# Side-chain replacements in a nanobody against a TIR domain protein

The target was a TIR domain-containing protein from Betaproteobacteria.

Target sequence: MSSTNKVFLSFALRDADLRDTLIEQINNENTPYLLEYLATKASWDPSWKEECQSKISECDGVIALITNQIIRADGQRWEIECAYKEKLPVLLLQGRSEKLAKKLPSIIDDKEFLDWTLPNIMTFINKLQK

Starting nanobody, numbered sequentially rather than by antibody convention: QVQLQESGGGLVQPGGSLRLSCAASGFLISKYNMYWVRQAPEKGLEWVSTISPDEGDKYYADSVKGRFTVSRDNAKNTLYLQMNSLKPEDAAQYYCAKPDEYNDKLKNQYRGQGTQVTVSS

Computed backbone of the complex, before any changes:
Amino acid sequence: MSSTNKVFLSFALRDADLRDTLIEQINNENTPYLLEYLATKASWDPSWKEECQSKISECDGVIALITNQIIRADGQRWEIECAYKEKLPVLLLQGRSEKLAKKLPSIIDDKEFLDWTLPNIMTFINKLQK
Amino acid sequence: QVQLQESGGGLVQPGGSLRLSCAASGFLISKYNMYWVRQAPEKGLEWVSTISPDEGDKYYADSVKGRFTVSRDNAKNTLYLQMNSLKPEDAAQYYCAKPDEYNDKLKNQYRGQGTQVTVSS
Repeated sequence: MSSTNKVFLSFALRDADLRDTLIEQINNENTPYLLEYLATKASWDPSWKEECQSKISECDGVIALITNQIIRADGQRWEIECAYKEKLPVLLLQGRSEKLAKKLPSIIDDKEFLDWTLPNIMTFINKLQK
Repeated sequence: QVQLQESGGGLVQPGGSLRLSCAASGFLISKYNMYWVRQAPEKGLEWVSTISPDEGDKYYADSVKGRFTVSRDNAKNTLYLQMNSLKPEDAAQYYCAKPDEYNDKLKNQYRGQGTQVTVSS
């Protein structure tokens, strides 16, 4: 068995409260994975892009918390695009109860979104390493 | 309240040097990557340089590598840009920038009024 799975968490900066909620859930539920994330995002900065790609490539998969904020969240969109280019497993979770806009960014507009539940997360985690 | 004040711009001949300063108030620059950006007339904002909180990492646009050096003095809450071997294409309004915690677009990062750099042939 490899060490504990590392998962990159992608979120819009305006949804940082959702990141904090997930971190708290991991700690409270003692779930067997580690989160990596970027607290500030700057897709216009080549050094940020290099750091982002490096962190993502070291992870076993990506969880993205999706809300309507993704429409204007250049950093989150870049993270998700990077994850797909690296051919990593990506779990798209509905981050809030509000209805998502009809037109979503093309990187996710044909993808399946799952409810944010522990079973859905653990199913994803269990598939990352054998 | 976040405030940034750039200074040190001016008119120089090609090949000349200038040192820009950016005085920050309302936040501690020691907590953030800080940036230099510039805008030439009728052009968009262009990223110039990034410096990490501890000066461990410094990054530059290809157009300025080897000529510009970014630095910071966290005790004085001040950011600097040493610009050497200036070229006419470096002429622009220069701004320092602080990352916004809620908006990741370059144009929406916190900036001061800027300082003008003019390079005359």

All structures and effects on binding reported here were computed, not measured by experiment.

## 1. Q109L

Gln109, in the binder's CDR3 loop, lay against target Trp44. The Q109L variant was predicted to bind more avidly than the starting design and became the running best. Leu109 kept the contact, and binder Asn103 gained a hydrogen bond to target Arg14. A nonpolar side chain probably suited the indole ring better than an amide.

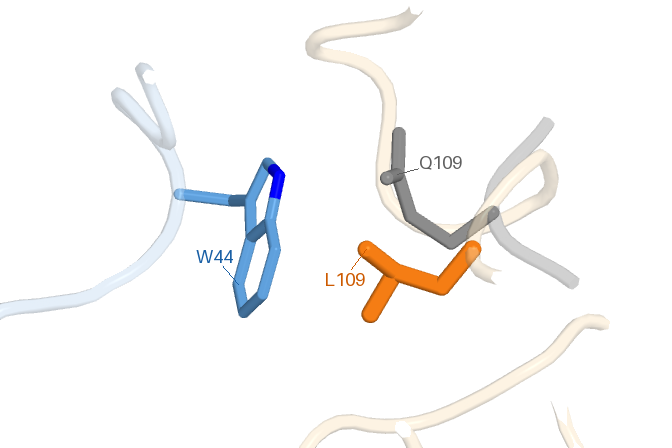
Q109L beside Trp44, with the old side chain gray, the new one orange and the target blue. Here and below, any dashes link polar atoms that lie close in one sampled model; the description keeps to bonds found in a majority of the models.

## 2. Y35M+E101L

Tyr35 in CDR1 touched target Trp44 and Asp45, hydrogen-bonding to the latter, while Glu101 in CDR3 grazed target Leu13, Ala39 and Thr40. The computed outcome was strongly negative for binding. No reliable complex emerged. Losing the tyrosine's ring and hydroxyl was a plausible cause, although neither replacement was tested alone.

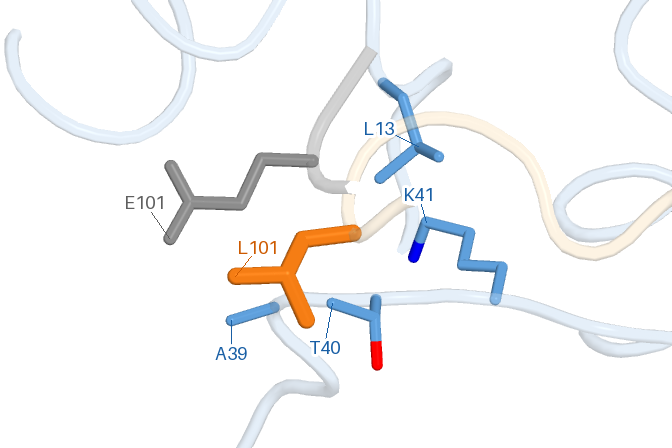
E101L, superimposed on the earlier pose, near target Leu13, Ala39, Thr40 and Lys41.

## 3. Y59H+D104G

Tyr59 in CDR2 touched target Ser47 and hydrogen-bonded to Glu50. Asp104 in CDR3 lay against target Lys41 and Asp74 and hydrogen-bonded to the backbone of Asp74 and Gly75. Predicted binding strength was lower than for the running best. His59 preserved the tyrosine's contacts, whereas Gly104 kept only a main-chain hydrogen bond to target Trp44, suggesting that the aspartate was the costlier loss.

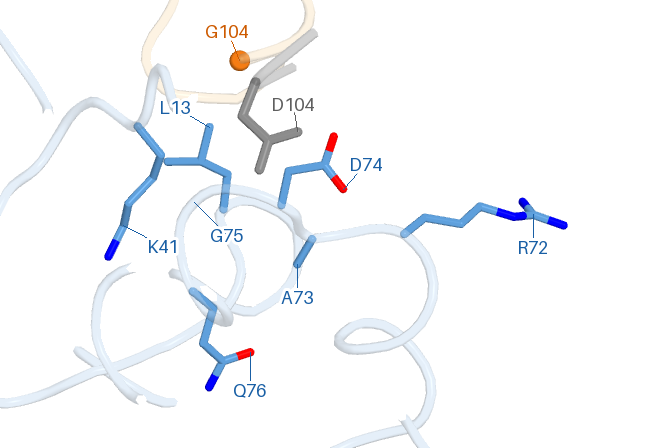
D104G near target Lys41, Asp74 and Gly75.

## 4. D100Q+K105P

In CDR3, Asp100 brushed target Leu13 and Thr40, and Lys105 formed a salt bridge with target Asp74. In the predictions, this form performed far worse than the running best. Its placement on the target was uncertain. Proline could not supply the positive charge and may have distorted the loop, but D100Q may also have contributed.

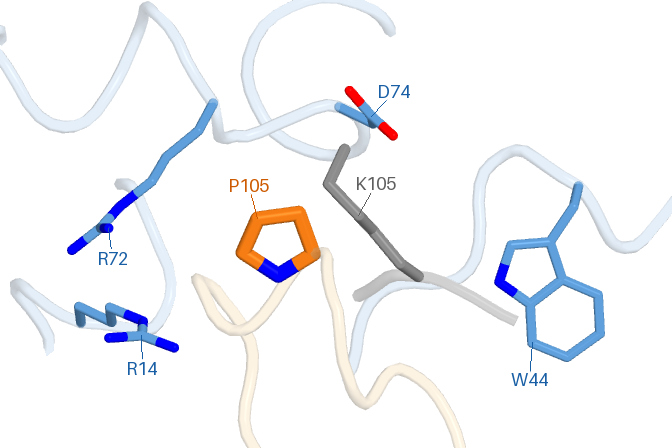
K105P, superimposed on the earlier pose, near target Trp44, Arg72 and Asp74.

## 5. P53Y+D54K

Neither Pro53 nor Asp54 in CDR2 had a persistent contact with the target. Together, the replacements boosted predicted binding and were carried forward. Tyr53 rested against target Glu51 and hydrogen-bonded to it, while binder Asn33 gained a hydrogen bond to target Asp45. Lys54 found no lasting partner, though the charge reversal may have suited this acidic region.

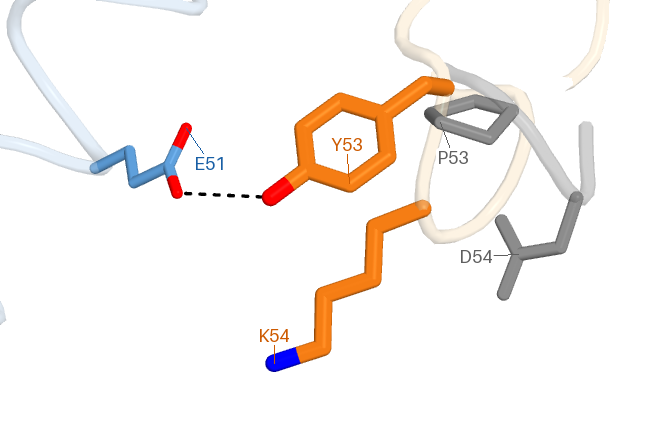
P53Y+D54K with target Glu51.

## 6. P99F

Pro99 in CDR3 sat against target Thr40. The P99F mutant looked like a large step backward in modelled binding. Phe99 additionally reached target Leu13, but binder Asn33 lost hydrogen bonds to target Asp45 and Ser47, and binder Tyr35 lost its bond to Asp45. The bulky ring probably displaced this polar network.

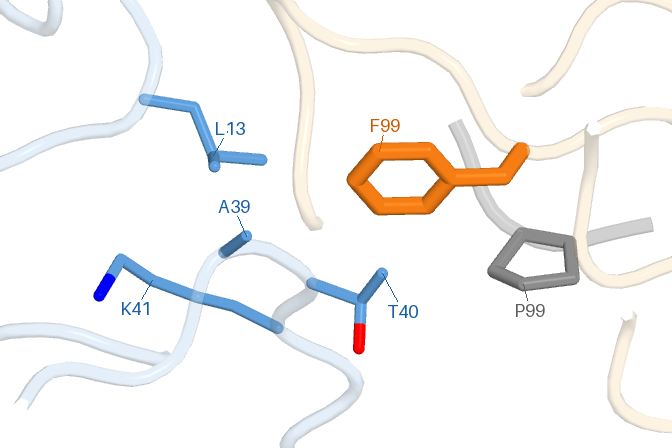
P99F near target Leu13 and Thr40.

## 7. L109E

Leu109 in CDR3 lay against target Trp44. The L109E variant was expected to bind far less avidly than the running best. Glu109 still touched the tryptophan, while binder Tyr53 lost its packing against target Glu51. Shielding a carboxylate from water beside an indole was the likely penalty.

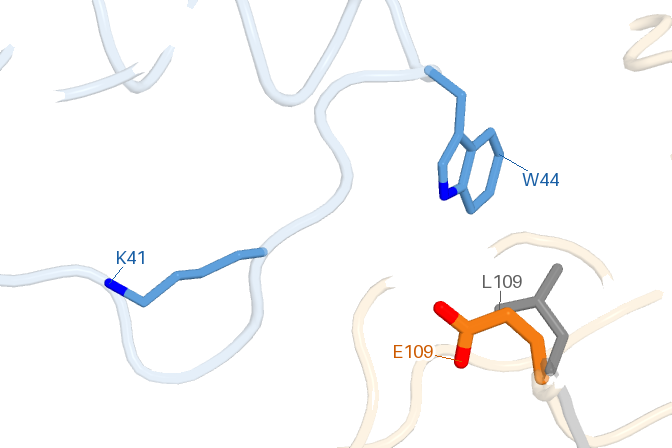
L109E near target Lys41 and Trp44.

## 8. D100Q+D104Y

Binder Asp100 skimmed target Leu13 and Thr40, while binder Asp104 held the target backbone at Asp74 and Gly75. The computed effect on binding was strongly negative. Gln100 made no stable contact, and Tyr104 leaned on target Leu13 and Lys41 without the aspartate's hydrogen bonds. Bonds to target Asp45 and Glu51 also vanished, suggesting that the larger ring shifted the binder.

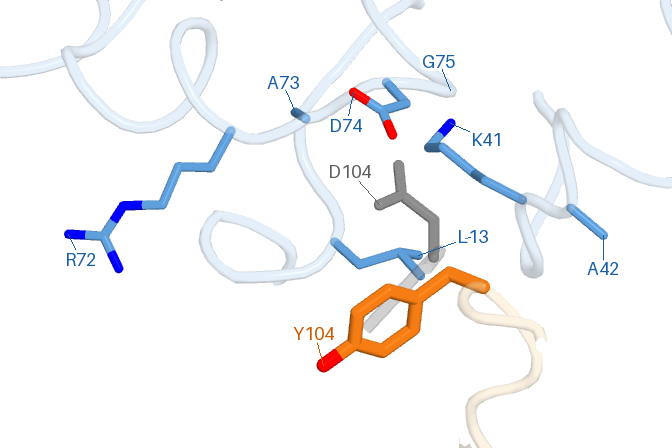
D104Y near target Leu13, Lys41, Asp74 and Gly75.

## 9. D104N+L109H

In CDR3, Asp104 bonded to target Asp74 and Gly75, and Leu109 touched target Trp44. Predicted binding strength fell far below that of the running best. No dependable binding geometry was obtained. Asparagine may have accepted backbone hydrogen bonds less well, and histidine may have been too polar for the tryptophan; their effects could not be separated.

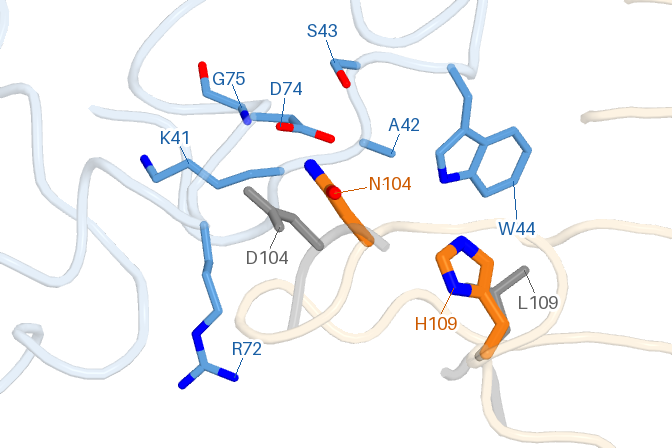
D104N+L109H near target Trp44, Asp74 and Gly75.

## 10. D104N+L106Y

Here the replacement of Asp104, with its bonds to the target backbone, accompanied one at Leu106, another CDR3 neighbor of target Trp44. This form was predicted to perform far worse than the running best. Again the complex could not be reliably modelled. The repeat cast suspicion on D104N, although tyrosine might equally have crowded the tryptophan.

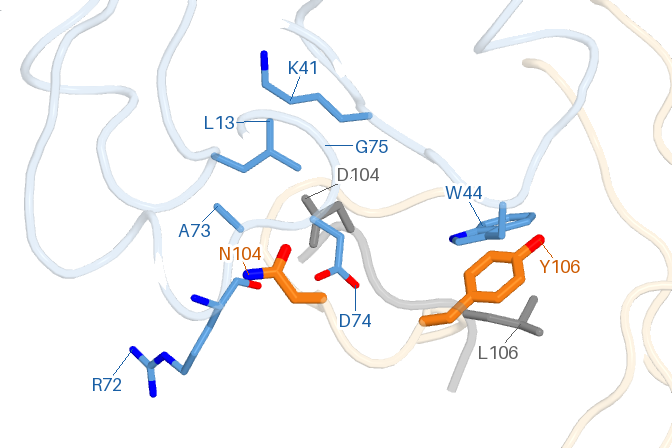
D104N+L106Y, superimposed on the earlier pose, near target Trp44, Asp74 and Gly75.

## 11. N103R+L109F

In CDR3, Asn103 now only grazed target Leu13 and Arg14, and Leu109 met target Trp44. The two replacements reduced computed binding. Arg103 lay against target Arg14, and Phe109 touched target Ala42 and Trp44, while binder Asn33 lost its bonds to target Asp45 and Ser47. Repulsion between the arginines, the ring's bulk, or both were probably responsible.

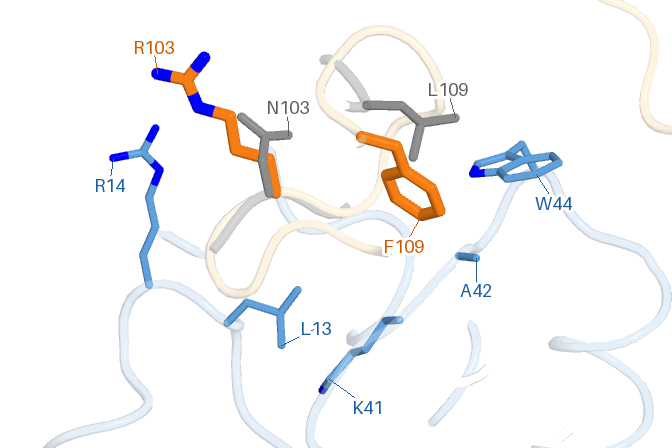
N103R+L109F near target Arg14, Ala42 and Trp44.

## 12. Y53R+K105G

Binder Tyr53 engaged target Glu51, while binder Lys105 paired with target Asp74 and hydrogen-bonded to the backbone of Arg72. By prediction, the mutant looked like a step backward. Arg53 formed a salt bridge with Glu51, but Gly105 merely brushed target Trp44, and binder Asp104 also lost hold of Asp74. The new ion pair apparently failed to compensate for a loosened CDR3.

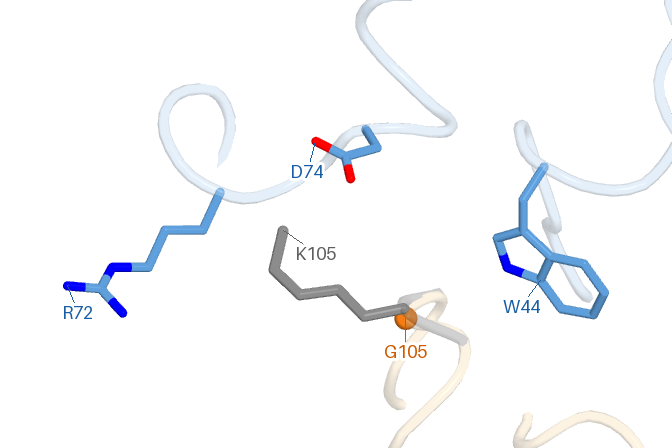
K105G near target Trp44, Arg72 and Asp74.

## 13. D100H+N103D

Both CDR3 residues touched the target only lightly, Asp100 at Leu13 and Thr40, and Asn103 at Leu13 and Arg14. The variant was predicted to bind more avidly than the running best, and both replacements were kept. His100 remained peripheral, whereas Asp103 formed a salt bridge with target Arg14. Charge complementarity was the likeliest explanation, though a contribution from histidine could not be excluded.

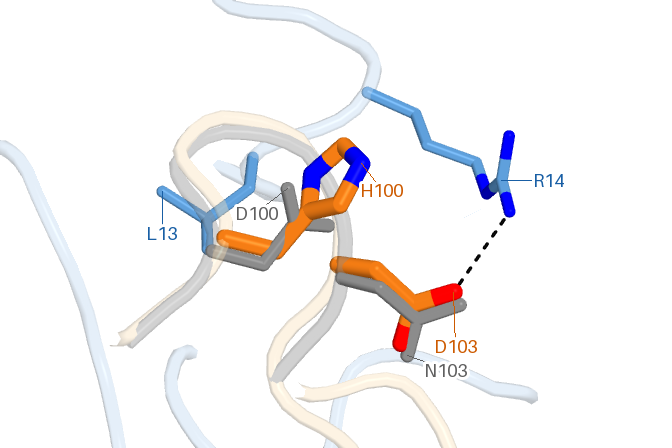
D100H+N103D near target Leu13 and Arg14.

## 14. Y53N+L106V

Tyr53 in CDR2 bonded to target Glu51, and Leu106 in CDR3 rested on target Trp44. Against the running best, the computed outcome was negative for binding. Asn53 had no consistent partner, while Val106 still touched the tryptophan. Asparagine was probably too short to reach the glutamate, and valine may have covered less of the indole.

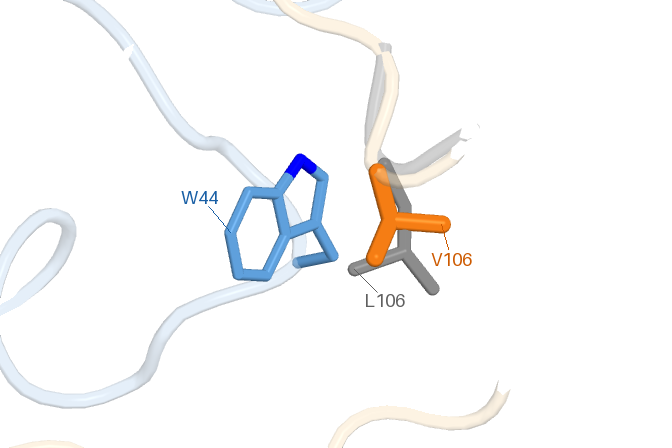
L106V beside target Trp44.

## 15. Y53S+D103Y

Binder Tyr53 and Asp103 were paired with target Glu51 and Arg14, respectively. Modelled binding strength was far lower than for the running best. Ser53 lost contact, and Tyr103 lay against Arg14 without a salt bridge. Hydrogen bonds to target Asp45, Ser47 and Arg72 also disappeared. Removing two polar anchors at once probably unsettled the wider interface.

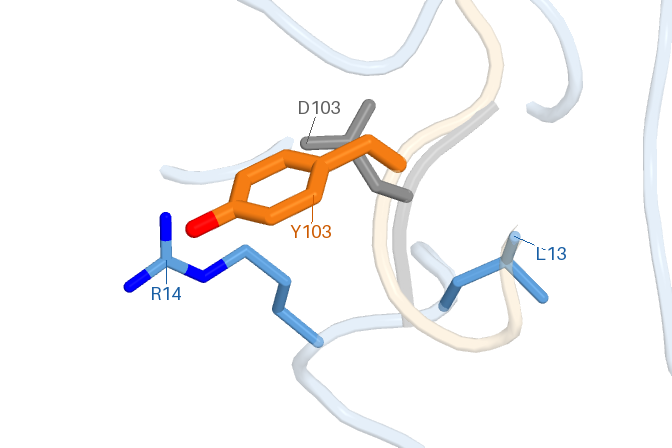
D103Y near target Leu13 and Arg14.

## 16. L106H

Leu106 in CDR3 sat against target Trp44. The L106H form was predicted to perform far worse than the running best. His106 touched the same residue, so the contacts alone did not explain the loss. A flat, polar imidazole presumably fitted there less well than leucine.

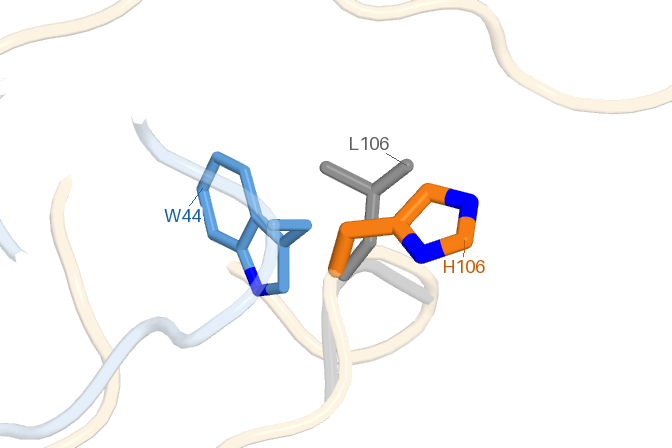
L106H beside target Trp44.

## The resulting design

The best design combined Q109L+P53Y+D54K+D100H+N103D. Its complex was modelled with confidence, and its predicted binding was far better than that of the starting nanobody.

Final sequence: QVQLQESGGGLVQPGGSLRLSCAASGFLISKYNMYWVRQAPEKGLEWVSTISYKEGDKYYADSVKGRFTVSRDNAKNTLYLQMNSLKPEDAAQYYCAKPHEYDDKLKNLYRGQGTQVTVSS

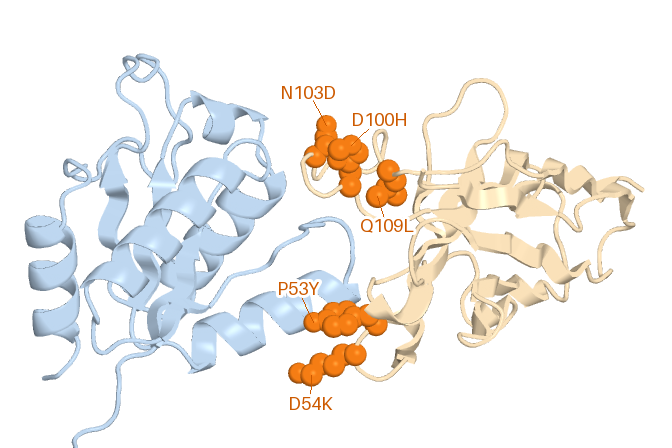
The final complex, with the target pale blue, the binder pale orange and the replaced side chains as orange spheres.

## What the target wanted from a binder

The predictions favored a nonpolar enclosure for target Trp44, formed by binder Tyr35, Trp47, Leu106 and Leu109. Leucine fared best at both 106 and 109, where histidine and glutamate, respectively, were each very costly alone.

Around this core, they favored matched polar partners. Binder Asn33, Tyr35 and Thr50 hydrogen-bonded to target Asp45, and binder Tyr53 and Tyr59 reached the target's helical Glu51 and Glu50. In CDR3, the preferred pattern was an acid at 103 for target Arg14, aspartate at 104 for the target backbone at Asp74 and Gly75, and lysine at 105 for the charge of Asp74. Despite that nearby like charge, every variant lacking Asp104 fared worse. The evidence for these polar preferences came from modelled contacts and paired replacements.

The predictions argued against a bulky ring in place of binder Pro99, polar substitutes for the two leucines and, less certainly, short side chains at 53 or a positive charge at 103.